# Redesigning a minibinder for a Burkholderia BON domain protein

The target is a BON domain-containing protein from Burkholderia: MKSDATLGRDVEQELSRDPAGAAIAIEAADGVVTLTGTVDSMAERRAACGAAWSVKGVREVVDRLTVS

The starting binder has 87 residues: QNLKLDFKALGASAKDLNKISQKLFNKILRKFKKARRKKLFKPQQEEQALYAIANDAFQEYAEQNGGPMRKYASPFRAVIKIAKKLL

A model of the two together, with the target as the first chain:
Amino acid sequence: MKSDATLGRDVEQELSRDPAGAAIAIEAADGVVTLTGTVDSMAERRAACGAAWSVKGVREVVDRLTVS
Amino acid sequence: QNLKLDFKALGASAKDLNKISQKLFNKILRKFKKARRKKLFKPQQEEQALYAIANDAFQEYAEQNGGPMRKYASPFRAVIKIAKKLL
Repeated sequence: MKSDATLGRDVEQELSRDPAGAAIAIEAADGVVTLTGTVDSMAERRAACGAAWSVKGVREVVDRLTVS
Repeated sequence: QNLKLDFKALGASAKDLNKISQKLFNKILRKFKKARRKKLFKPQQEEQALYAIANDAFQEYAEQNGGPMRKYASPFRAVIKIAKKLL
């Protein structure tokens, strides 16, 4: 079972594959991953959430992203 | 789109998909191929486009069927894992 720190790093690594992911802050607690920050489009917002959901150990994704 | 051939090419990986995952996989692949054909994303953005399309499909399914997205986390990961082999 992943620690919160490891889960957070794994999600951060997955998001970093997209340059837009550098503007996203990740917080992981008890399998719940919260994404905050600003992305340039709805497509980037949806991609970020999909990337987080793809990481093993993620039980929930809380989308607090804004589109500017 | 002939997704039955895609399943056979993927072999044992695809047999782990349940009926819902297979339906959503087919829909996601169809939408991804259409978007790529229409050049709606750059070639280096294929993975991000897949994530966006897959996330939309699963969120829509969850909304229509009364379940939160977390209910489909395992099917979602299975679909993504298989779909990325086609990139």

The binder's third and fourth helices meet a mostly helical site. The target's small Ala47, Gly50 and Ser54 lie beside its bulky Trp53, with charges supplied by its Glu14, Arg17, Arg46 and Glu60. Every structure and outcome here reflects a computed view of the interface, with no laboratory measurement behind it. Each mutant is built from and compared with the working design, the best so far.

## 1. Glu46 to Lys

Binder Glu46 makes no lasting contact with the target. With Lys there, would the binder be predicted to hold on more firmly?

Yes, more firmly, and Lys46 joins the working design. It makes no lasting contact either, so the contacts leave the gain unexplained.

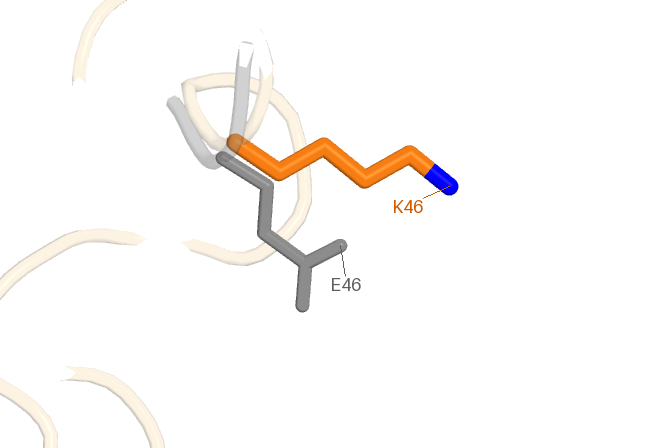
Glu46 to Lys, old side chain gray and new orange, with no target residue (blue in other close-ups) near enough to draw. Only one of the repeated predictions is pictured each time, with dashes for its possible hydrogen bonds; the text goes by what most predictions agree on, which may be fewer bonds.

## 2. Met69 to Val, Arg70 to Phe, Arg77 to Ser

Binder Met69 and Arg70 touch target Trp53, Arg70 pairs with target Glu60, and Arg77 hydrogen-bonds to the target backbone at Trp53, Val55 and Val58. Do these changes reduce predicted affinity?

Yes, sharply. No reliable binding pose emerges. Losing the arginines' polar bonds may be responsible, but no change is tested separately here.

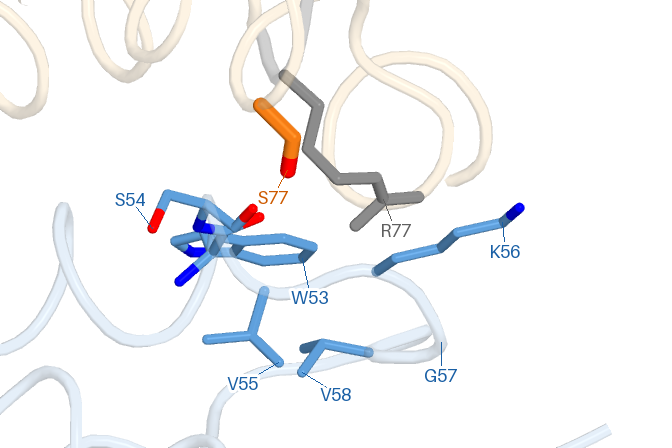
Arg77 to Ser, overlaid on the earlier pose beside target Trp53 through Val58.

## 3. Asn55 to Asp, Asp56 to Ser

Binder Asn55 rests on target Gly50, and binder Asp56 forms a salt bridge with target Arg46. Do the changes improve modelled binding?

No, they make it far worse, leaving the binder's placement uncertain. Shifting the negative charge by one position apparently cannot replace the original arrangement.

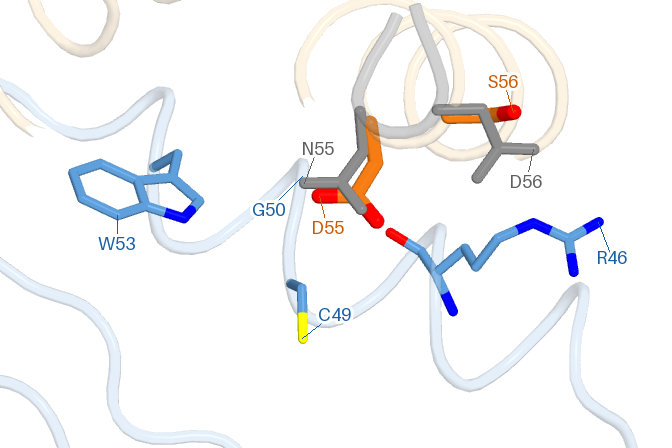
Asn55 to Asp and Asp56 to Ser, overlaid on the earlier pose near target Arg46 and Gly50.

## 4. Arg70 to Met

Binder Arg70 lies against target Trp53 and pairs with target Glu60. Does computed binding rise with Met?

No, it falls steeply. Met70 still touches Trp53, but the salt bridge goes, as do hydrogen bonds from binder Gln48 and Tyr51 to target Arg17 and Ser54, respectively. Nonpolar contact alone seems insufficient at position 70.

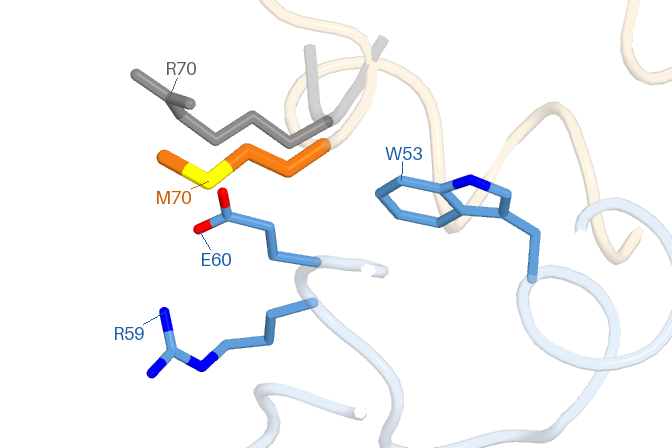
Arg70 to Met beside target Trp53, Arg59 and Glu60.

## 5. Arg70 to Glu

This change reverses the binder charge facing target Glu60. Where is the mutant predicted to land relative to the working design?

On par, so Arg70 stays. Glu70 gives up target Trp53 and Glu60 but forms a salt bridge with target Arg59. With opposite charges side by side, the target seems to offer a partner for either sign, which neutral Met cannot use.

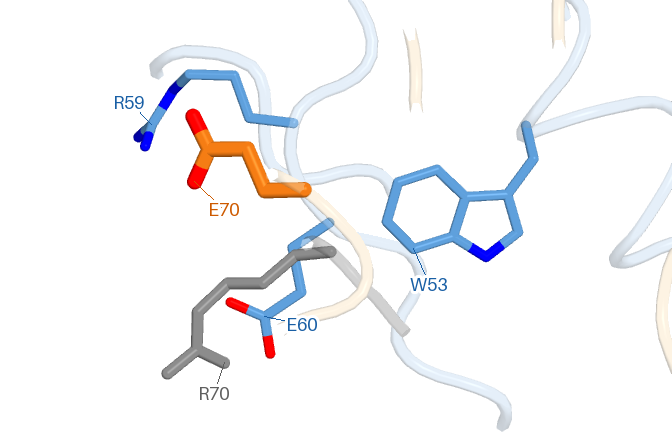
Arg70 to Glu beside target Trp53, Arg59 and Glu60.

## 6. Met69 to Leu, Phe76 to Gln

Both binder residues touch target Trp53, and Phe76 also covers target Gly50 and Ser54. A colleague expects weaker binding from this mutant. Does the prediction agree?

Yes, much weaker, with no dependable pose. Polar Gln probably replaces the aromatic ring poorly, although Leu69 may contribute.

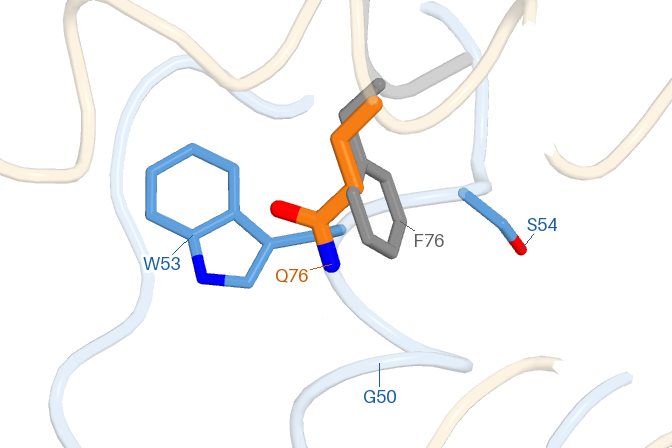
Phe76 to Gln, overlaid on the earlier pose near target Gly50, Trp53 and Ser54.

## 7. Ala52 to Leu, Phe76 to Trp, Arg77 to Glu

Binder Ala52 sits against target Arg46 and Ala47, while binder Phe76 covers target Trp53 and binder Arg77 bonds to the nearby target backbone. Would this mutant be expected to grip more firmly?

No, far less firmly, and its position is unresolved. The larger side chains may crowd the site, and Glu cannot donate Arg's hydrogen bonds. These effects cannot be separated.

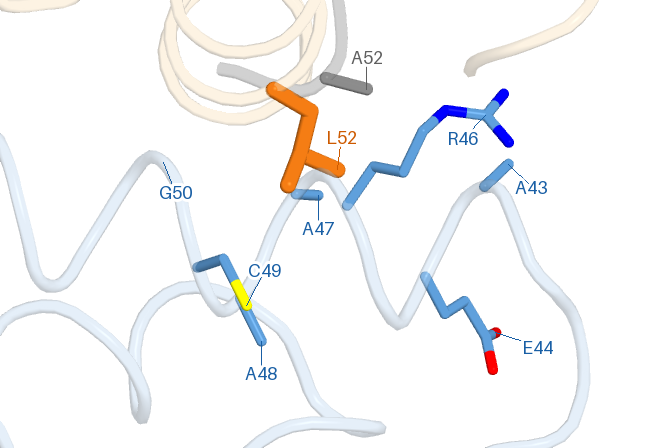
Ala52 to Leu, overlaid on the earlier pose near target Ala43, Arg46 and Ala47.

## 8. Arg70 to Lys, Phe76 to Ile

Binder Arg70 and Phe76 both contact target Trp53, with Arg70 also reaching target Glu60. Do these changes lower computed affinity?

Yes, it seems to drop greatly, and no convincing complex forms. Charge and hydrophobicity are preserved, suggesting that shape matters at one or both positions.

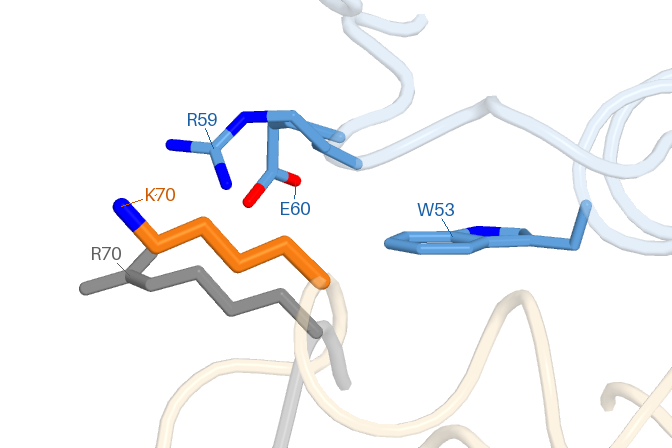
Arg70 to Lys, overlaid on the earlier pose near target Trp53, Arg59 and Glu60.

## 9. Tyr51 to Val, Asp56 to Glu, Arg70 to Tyr

Binder Tyr51 spans target Ala47, Gly50 and Ala51 and hydrogen-bonds to target Glu14 and Ser54. Binder Asp56 and Arg70 pair with target Arg46 and Glu60. Does predicted binding improve?

No, it becomes much worse, without a trustworthy pose. Val lacks Tyr's reach and hydroxyl, though disturbed salt bridges could matter as much.

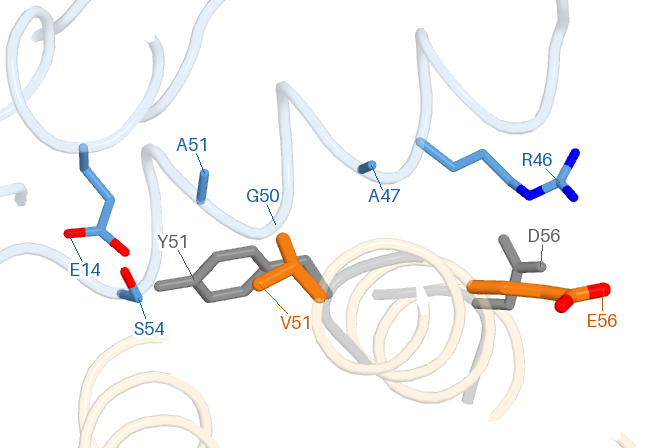
Tyr51 to Val and Asp56 to Glu, overlaid on the earlier pose near target Glu14, Arg46 and Ser54.

## 10. Ala52 to Asp

Binder Ala52 nestles against target Arg46 and Ala47. Does modelled binding rise with Asp?

No, it falls a long way, and the binder cannot be placed reliably. Despite the nearby Arg46, a carboxylate probably costs too much to bury in this snug spot.

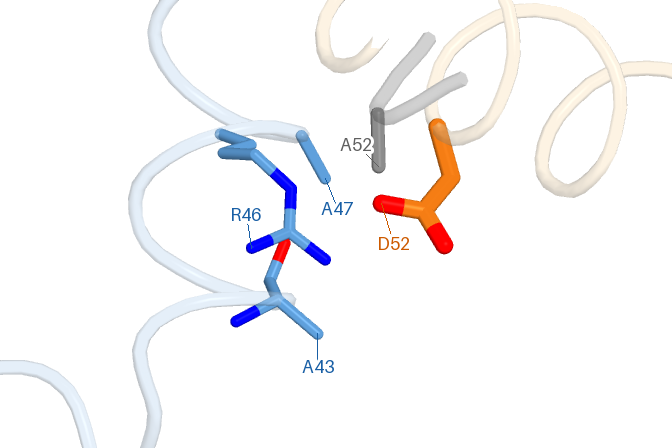
Ala52 to Asp beside target Ala43, Arg46 and Ala47.

## 11. Gln48 to Val, Arg77 to Asn

Both binder residues hydrogen-bond to the target backbone, Gln48 at Arg17 and Arg77 around Val55. Where does the prediction put this mutant?

Far below the working design, with no settled pose. Val's side chain cannot hydrogen-bond and Asn may be too short, so either change could be responsible.

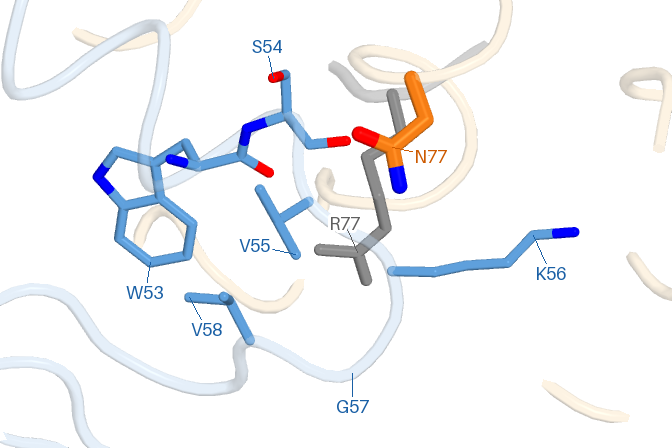
Arg77 to Asn beside target Trp53 through Val58.

## 12. Ala52 to Tyr

Binder Ala52 offers target Arg46 and Ala47 only a methyl side chain. Is a colleague justified in expecting poorer binding with Tyr?

Yes, predicted binding is far poorer. Tyr52 also reaches target Ala43, but binder Asp56 no longer lies closely against target Arg46, and binder Gln48 loses its bond to target Arg17. The extra bulk probably displaces neighbouring contacts.

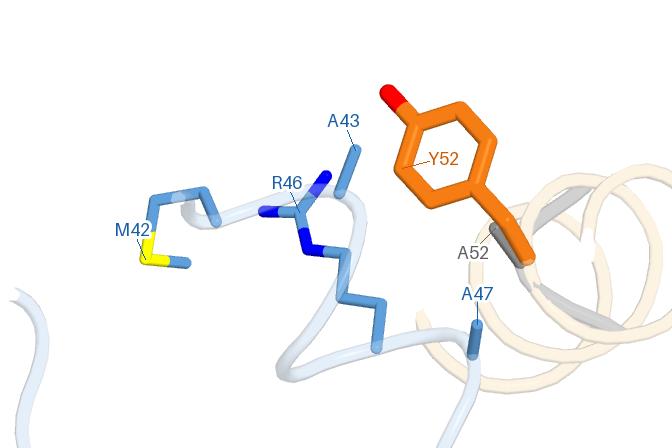
Ala52 to Tyr beside target Met42, Ala43, Arg46 and Ala47.

## 13. Glu47 to Arg, Pro75 to Asp

Binder Glu47 pairs with target Arg17 but lies near the like charge of target Glu14. Binder Pro75 has no persistent target contact. Would these changes give a firmer predicted hold?

Yes, and both enter the working design. Arg47 pairs with Glu14 and leans against Arg17 despite their shared charge. Binder Phe58 now meets target Trp53, while binder Gln48 leaves target Arg17 and Asp18 for target Ala47. The new pairing may seat the binder better, but Asp75 could also help by altering the fourth helix.

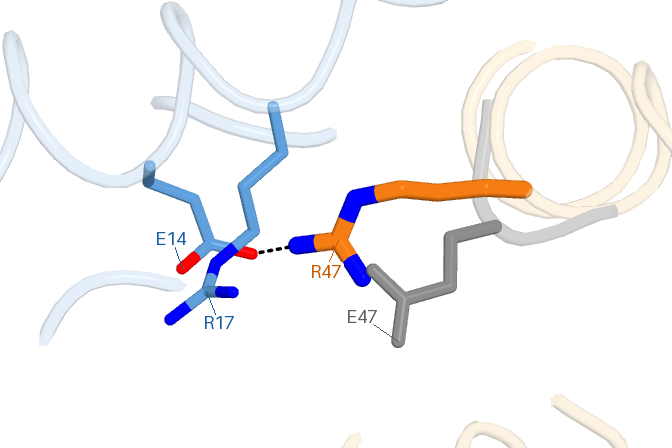
Glu47 to Arg beside target Glu14 and Arg17.

## 14. Gln48 to Tyr, Asn55 to Glu

Binder Gln48 now touches target Glu44 and Ala47, and binder Asn55 touches target Arg46, Cys49 and Gly50. Do the changes reduce expected affinity?

Yes, it seems to decrease. Yet Tyr48 adds a hydrogen bond to the Glu44 backbone, and Glu55 a salt bridge to Arg46. The contacts do not explain the loss.

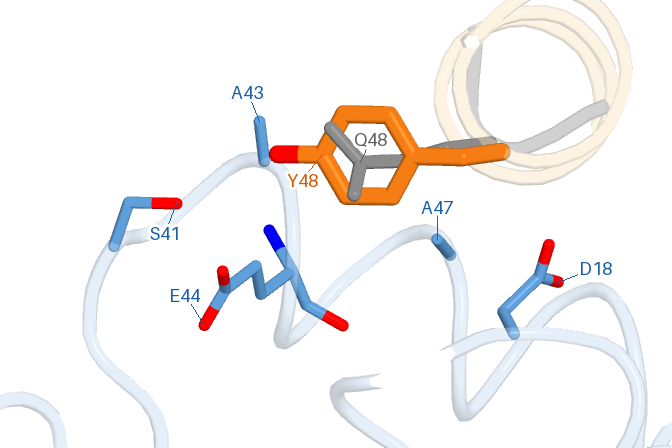
Gln48 to Tyr near target Ala43, Glu44 and Ala47.

## 15. Gln48 to Lys, Asn65 to Gln

Binder Gln48 borders target Glu44 and Ala47, while binder Asn65 has no regular target partner. Do the changes improve computed binding?

No, they are roughly neutral, and neither is kept. Lys48 retains Ala47 and forms a salt bridge with Glu44, whose benefit may be offset by the cost of shedding water.

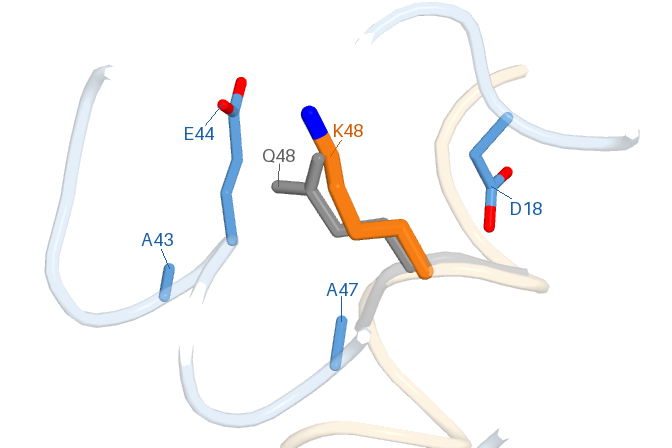
Gln48 to Lys near target Asp18, Glu44 and Ala47.

## 16. Phe76 to Ile

Binder Phe76 lies against target Trp53 and Ser54. Does predicted binding rise with Ile alone?

No, it falls. Ile76 keeps only Trp53, and binder Phe58 loses its own contact with that residue. A branched side chain seems to cover this surface less well than a flat ring, which may explain part of mutant 8's loss.

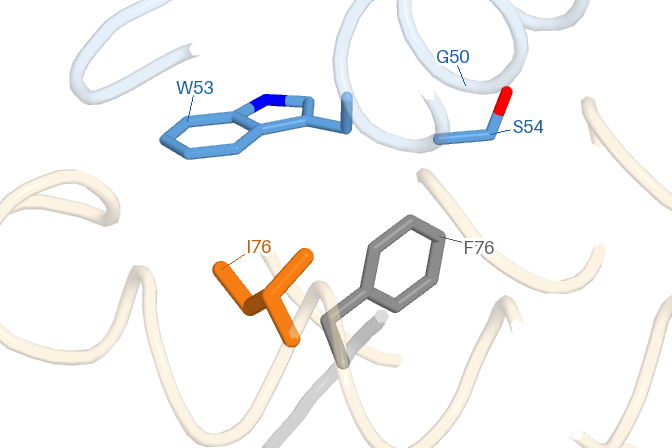
Phe76 to Ile beside target Gly50, Trp53 and Ser54.

## 17. Leu5 to Phe, Ile28 to Val, Phe76 to Tyr

Binder Leu5 and Ile28, in the first and second helices, lack stable target contacts, while binder Phe76 meets target Trp53 and Ser54. Where is this mutant predicted to land?

Above the working design, and all three changes are kept. Tyr76 preserves the ring's contacts, covers target Gly50 and hydrogen-bonds to its backbone. Binder Arg70 also regains target Trp53. The hydroxyl plausibly helps, although Phe5 and Val28, still off the interface, could act indirectly.

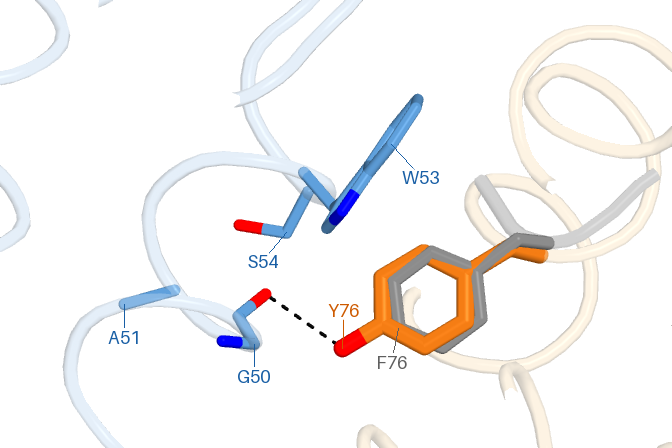
Phe76 to Tyr beside target Gly50, Ala51, Trp53 and Ser54.

## What this target wants

Mutant 17 is the best design, predicted to bind far better than the start. It carries Leu5 to Phe, Ile28 to Val, Glu46 to Lys, Glu47 to Arg, Pro75 to Asp and Phe76 to Tyr.

Its sequence is: QNLKFDFKALGASAKDLNKISQKLFNKVLRKFKKARRKKLFKPQQKRQALYAIANDAFQEYAEQNGGPMRKYASDYRAVIKIAKKLL

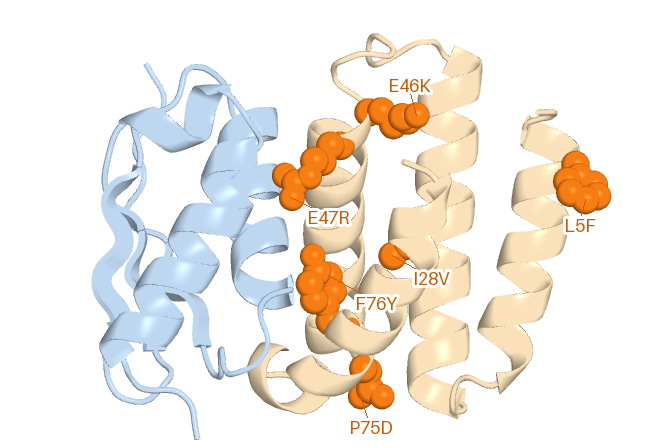
The final complex, target pale blue and binder pale orange, with side chains that differ from the start as orange spheres.

The predictions favor aromatic rings over the target's small helical residues, with binder Tyr51 and Tyr76 covering target Gly50 and Ser54 and adding hydrogen bonds. Binder Phe58, Met69, Arg70 and Ala73 surround target Trp53, and binder position 52 does best as a small Ala.

Around this core, the favored design pairs binder Arg47 with target Glu14 and Asp18, binder Lys84 with target Glu14, and binder Asp56 with target Arg46, while binder Arg77 bonds to the target backbone. Binder position 70 prefers a charge that can reach target Glu60 or Arg59. The support for binder positions 47, 51, 56 and 77 comes from contacts and combined changes, so their individual worth is uncertain.

The predictions discourage bulk or negative charge at binder position 52, a neutral side chain at 70 and loss of the ring at 76. Extra polar bonds from positions 48 and 55 bring no predicted gain in the combinations tried.